Scientist: How does a binder cover exposed hydrophobic side chains on β-strands while satisfying their polar neighbours? That is the problem on this Bacteroidota protein, which contains the N-terminal domain of the ATP synthase F1 delta/epsilon subunit.

Target: MEVHIISPEGDVFQGTADAVFLPGTLGGFEVLDGHAPLVSTLGKGQVLVRRAAGFSDARMREGLAPQGEGTELSLEVSSGVAQTSEGRLTVLID

Starting 91-residue minibinder: MKIIIFEMTGEEALEALAQYDVTKFPSTEDRIITARLKDKETGQKFAALIEFSEDYETNPNATATAYILYPKGAKPPKDHFLPNFQIRIER

The predicted pose of the binder on its target:
């Protein structure tokens, strides 16, 4: 699954992921490859990006460091919107 | 900071976008515009996702929902609207 996370100030993350957890305003949810198309608002929480193969080929904002032996990336957000379609996930965060 | 949501016509959304410095991102959906925007006069940066009810290039009756996101610590407009998105409604 291709993932692109952006903010008003610039790009945050671009790469592939196995799953992304998003703090939806109606409750947390997870996006996997093949997820049905949607647009969903995000509230305060963490966006969690998982890739078993790690993130060595990803581009990410300065200061971001994967955890969980390099397989998990966590971003703290207060608001946002996520859009999924055709094996792609785009997330706008503050 | 909370996300700000506007409902408008597709035409109003396109007119509003034309008033900013816009960097669009690739989308697999013809009815989705995702962009970073910058106010030409104030320099205020924000991001937007605009969802049209259908393909806005082929249907003049499309409606739009704009999801607007300001940077952390930014102060959105007093009325929580982007003035340029509502120029046809305000006097």
């Amino acid at each position: 699954m291709e993932v692109h996370i952006i903010s008003p100030e610039g790009d945050v993350f671009q790469g592939t992921a196995d799953a992304v957890f998003l703090p939806g305003t109606l409750g947390g949810f997870e996006v996997l490859d093949g997820h049905a198309p949607l647009v969903s608002t995000l509230g305060k929480g963490q966006v969690l990006v998982r890739r078993a193969a790690g993130f060595s080929d990803a581009r990410m904002r300065e200061g971001l460091a994967p955890q969980g032996e390099g397989t998990e990336l966590s971003l703290e957000v207060s608001s946002g919107v996520a859009q999924t379609s055709e094996g792609r996930l785009t997330v706008l965060i503050d | 900071m909370k996300i700000i949501i506007f409902e408008m016509t597709g035409e109003e959304a396109l007119e509003a976008l034309a008033q900013y410095d816009v960097t669009k991102f690739p989308s697999t959906e013809d009815r989705i515009i995702t962009a970073r925007l910058k106010d030409k006069e104030t320099g205020q940066k924000f991001a937007a996702l605009i969802e049209f009810s259908e393909d806005y290039e082929t249907n003049p009756n499309a409606t739009a929902t704009a999801y607007i996101l300001y940077p952390k610590g930014a102060k959105p407009p007093k009325d929580h609207f982007l003035p340029n998105f509502q120029i046809r409604i305000e006097r």

Colleague: All structures and binding outcomes here are computed estimates, not measurements.

Scientist: Any binding penalty from changing the binder's R to Y at position 36, K to H at 45 and L to K at 49?

Colleague: Yes, a large predicted penalty, with no reliable binding mode. These strand substitutions remove R36's salt bridge to target D11 and put a charge where L49 covers target V39, V81 and Q83.

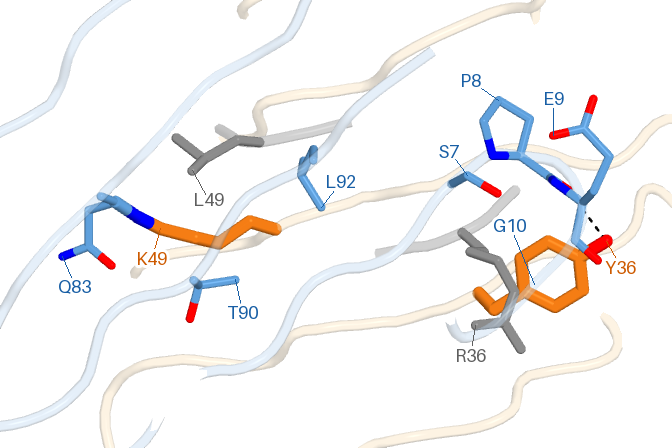
R to Y at 36 and L to K at 49 near target P8, G10 and Q83, with old side chains gray, new ones orange and target residues blue. In every panel, a dashed line is a polar contact in that particular model; the text counts only contacts that most of the models share.

Scientist: Would M to G at position 1, T to I at 34 and A to L at 47 bind less well?

Colleague: No, it is predicted to bind better, and becomes the parent sequence. On the binder's strands, I34 adds target T90 to its L92 contact, and L47 reaches beyond target P8 and L92 to I6 and S7. Fuller hydrophobic coverage may outweigh R36's lost salt bridge, though G1's backbone hydrogen bonds also shift.

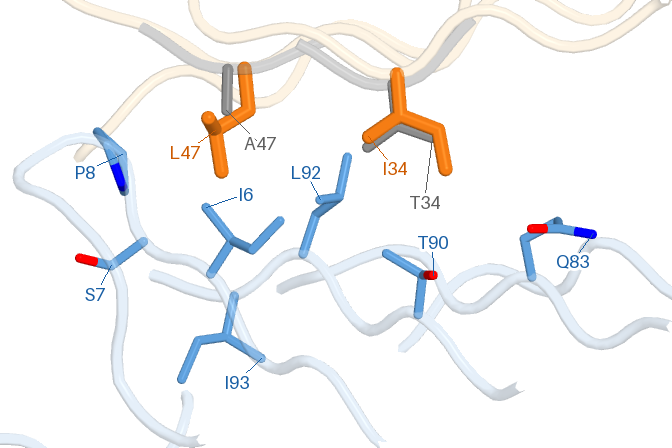
A to L at 47 and T to I at 34 near target I6, P8 and L92.

Scientist: Would swapping in I to Y at position 34, L to I at 47 and L to W at 49 improve our hit?

Colleague: No, a large predicted setback, leaving placement uncertain. The aromatics may crowd the target surface around V81 and L92.

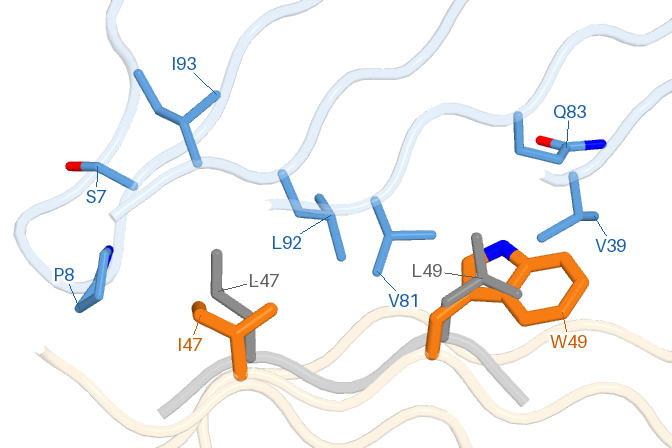
L to W at 49 and L to I at 47 near target P8, V81 and L92.

Scientist: Do we gain affinity from E to D at position 29, R to K at 36, L to G at 49 and E to R at 51?

Colleague: No, predicted affinity falls sharply, without a dependable complex. Glycine removes the side chain covering target V39 and V81, one possible cause among four.

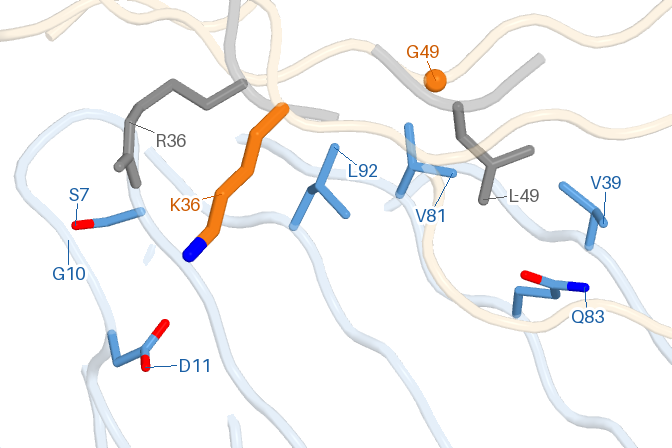
L to G at 49 and R to K at 36 near target D11, V39 and V81.

Scientist: Any penalty from I to L at position 34, L to E at 49 and L to S at 69?

Colleague: Yes, a heavy one in the prediction, and docking is unresolved. The parent's strand residue L69 covers target L92 and I93; polar replacements for both leucines probably suit this nonpolar face poorly.

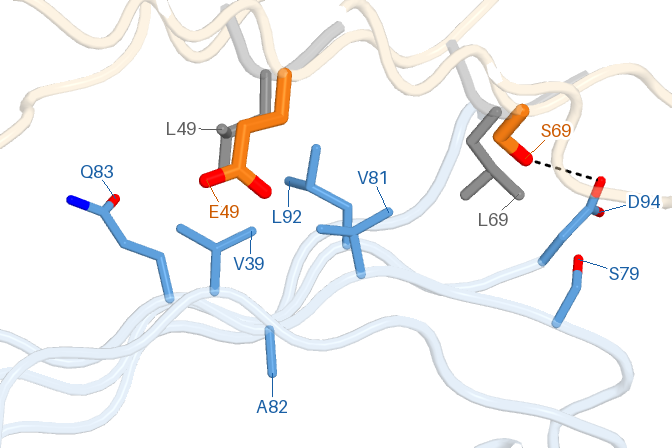
L to S at 69 and L to E at 49 near target V81 and L92.

Scientist: Would E to G at position 29, Y to Q at 67 and L to R at 69 bind less well?

Colleague: Yes, far less well, the prediction says, with no trustworthy orientation. The variant gives up Y67's ring against target V39, T41 and V81, plus E29's hydrogen bond to target S85.

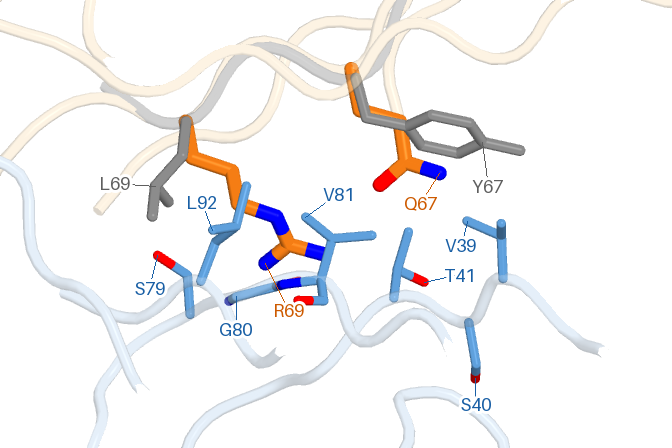
L to R at 69 and Y to Q at 67, laid onto the parent's pose near target V39 and V81.

Scientist: Would G to H at position 1, F to L at 46, L to F at 49 and L to Y at 69 improve our hit?

Colleague: No, a major predicted setback, with no settled arrangement. Rings replace both leucines facing target V81 and L92, so shape may matter alongside hydrophobicity.

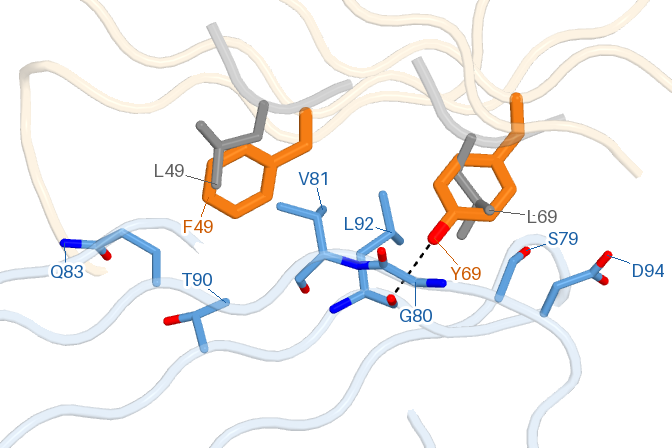
L to Y at 69 and L to F at 49 near target V81 and L92.

Scientist: Do we gain affinity from I to L at position 3, F to I at 25, T to N at 28 and P to V at 77?

Colleague: Yes, predicted affinity improves, giving a new parent sequence. Among these loop residues, T28 hydrogen-bonds to target S85; N28 bonds to S85 through its backbone and also to target E86's backbone. Binder S27 gains a backbone bond to target Q83. That network may explain the gain, since L3 loses contacts, I25 simply keeps target I6, and V77 makes no steady contact.

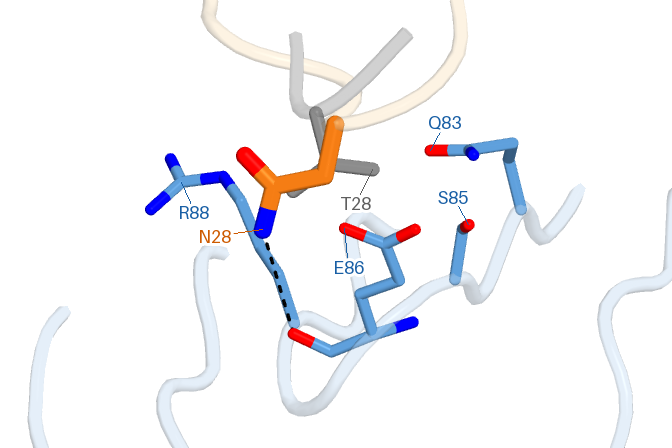
T to N at 28 near target S85, E86 and R88.

Scientist: Any penalty from L to F at position 3, E to K at 29 and E to L at 51?

Colleague: Yes, a large computed penalty. F3 adds target S79 and K29 adds target P37, but position 51 now only grazes target V39. Binder P26 and S27 lose contacts with target R88 and Q83, suggesting a disturbed loop.

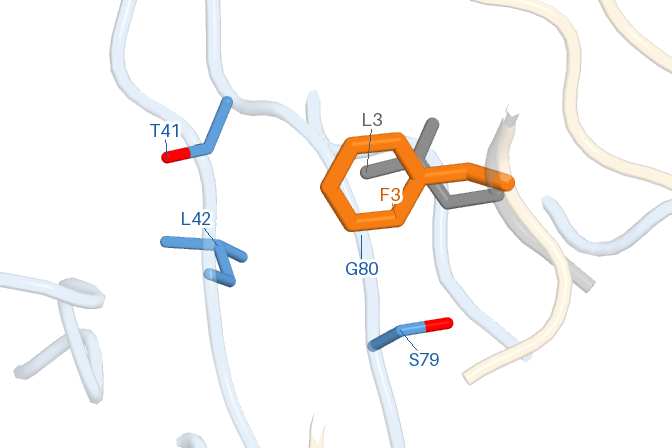
L to F at 3 near target T41 and S79.

Scientist: Would P to L at position 26, N to L at 28 and L to F at 69 bind less well?

Colleague: Yes, it is expected to bind far less well. Position 26 loses its backbone bond to target R88, and L28 keeps none of asparagine's contacts. F69 touches more target residues, including V81, apparently without compensating.

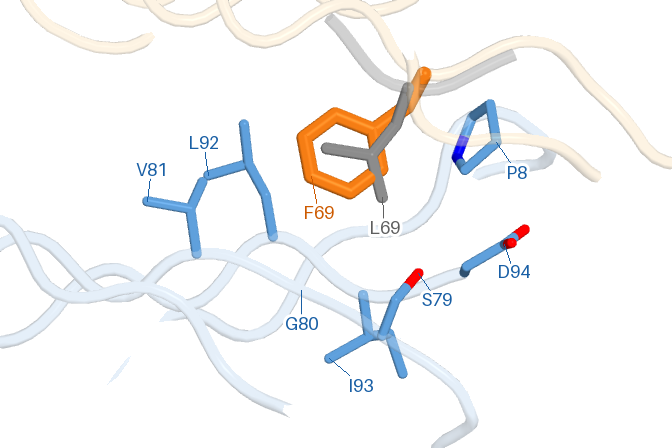
L to F at 69 near target P8, V81 and L92.

Scientist: Would L to A at position 47, A to L at 48 and F to H at 85 improve our hit?

Colleague: No, a lateral change in prediction, so the parent stays. A47 loses target I6 and S7, while L48 and H85 contribute little contact. New hydrogen bonds elsewhere may compensate, but leucine at 47 looks dispensable here.

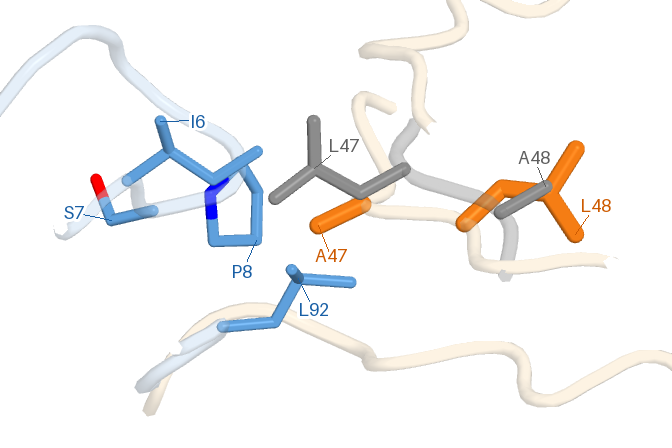
L to A at 47 and A to L at 48 near target P8 and L92.

Scientist: Do we gain affinity from N to D at position 28, E to H at 29 and L to N at 69?

Colleague: No, predicted affinity drops. D28 gains a salt bridge with target R88 but loses the E86 bond. N69 trades hydrophobic contact for a hydrogen bond to target I93's backbone, plausibly a poor exchange.

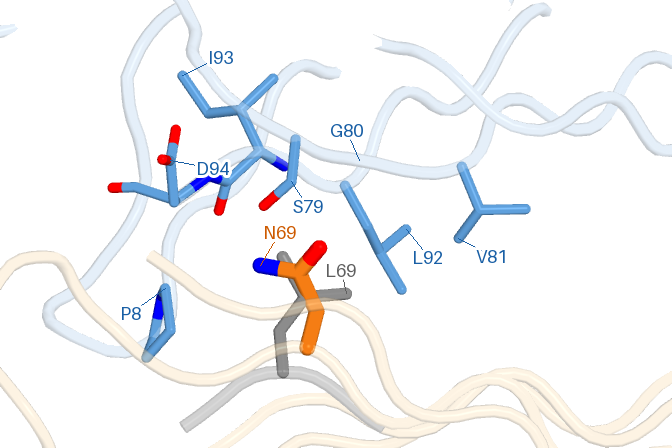
L to N at 69 near target L92 and I93.

Scientist: Any penalty from L to S at position 3, P to E at 26, S to T at 27 and R to N at 36?

Colleague: Yes, a severe predicted penalty. All four positions lose target contacts: T41, the backbone bonds to R88 and Q83, and the D11 salt bridge, which R36 makes again in this parent.

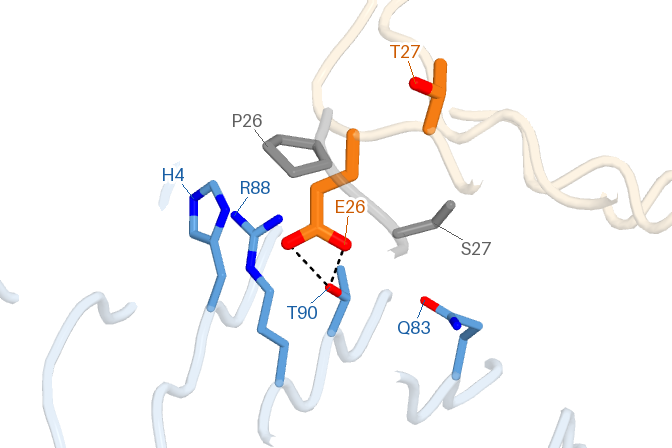
P to E at 26 and S to T at 27 near target Q83 and R88.

Scientist: Would E to D at position 7, E to D at 29 and F to S at 46 bind less well?

Colleague: No, it is predicted to bind better and becomes the parent sequence. The contacts don't explain why: loop residue D29 rests against target S85 as glutamate does, and strand residues D7 and S46 make no lasting contact.

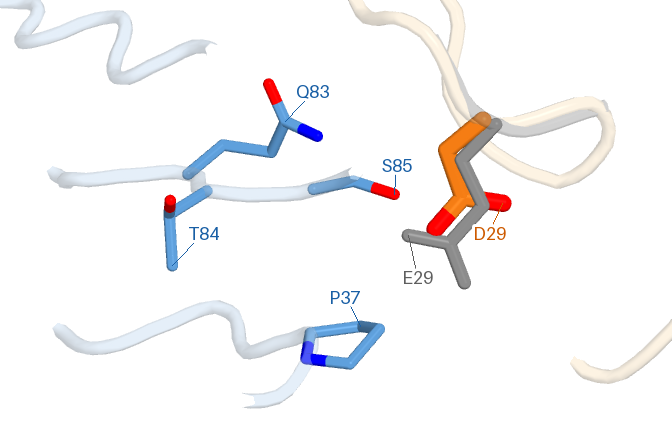
E to D at 29 near target S85.

Scientist: Would I to F at position 25, I to D at 32, I to L at 34 and K to R at 72 improve our hit?

Colleague: No, a large modelled setback. F25 adds target H4 and D32 hydrogen-bonds to target Q83, but L34 loses Q83, and binder P26 releases target R88. Burying a charge at strand position 32 may also cost.

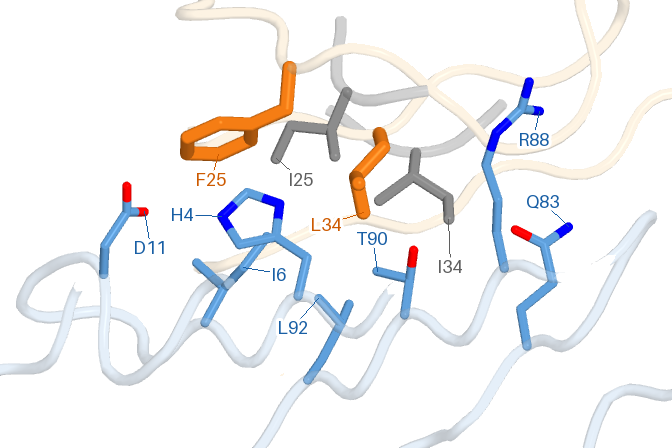
I to L at 34 and I to F at 25 near target I6, Q83 and L92.

Scientist: Do we gain affinity from N to P at position 28, D to G at 29 and L to A at 69?

Colleague: No, predicted affinity falls steeply, and placement is uncertain. Proline lacks asparagine's hydrogen-bond donors, and alanine probably leaves target L92 and I93 less covered.

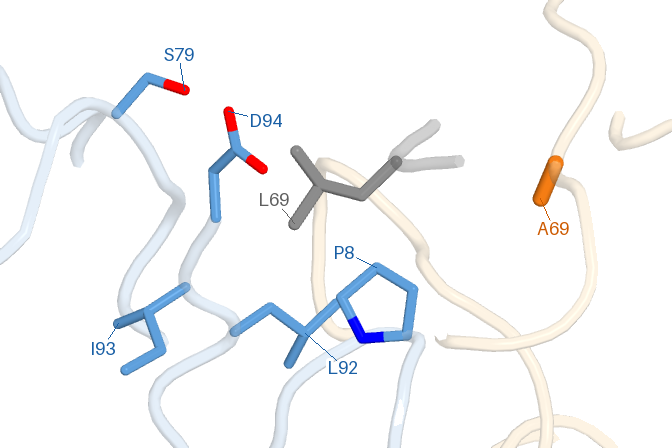
L to A at 69, laid onto the parent's pose near target L92 and I93.

Scientist: Which sequence comes out best?

Colleague: The parent sequence carrying D7, D29 and S46, predicted to bind far better than the start, with a confidently modelled interface: GKLIIFDMTGEEALEALAQYDVTKIPSNDDRIIIARLKDKETGQKSLALIEFSEDYETNPNATATAYILYPKGAKPVKDHFLPNFQIRIER

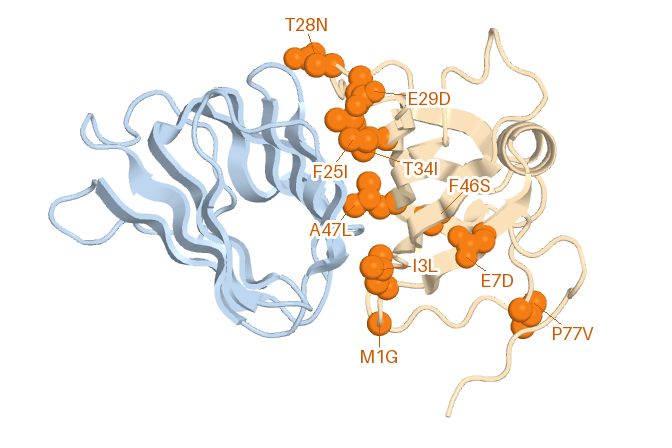
The final complex, target pale blue and binder pale orange, with side chains differing from the start as orange spheres.

Scientist: What does this target want?

Colleague: The predictions favor a hydrophobic binder sheet: L49 and Y67 over target V39 and V81, I34 and L69 around target L92, and I32 against target Q83. Position 47 tolerates leucine or alanine. At the rim, they favor binder P26, S27 and N28 hydrogen-bonding to target R88, Q83, S85 and E86, and R36 pairing with target D11.

They disfavor charges, rings or very small residues at 49 and 69, and disruption of the loop at 26 to 28. Because every variant combines substitutions, these individual preferences remain inferences.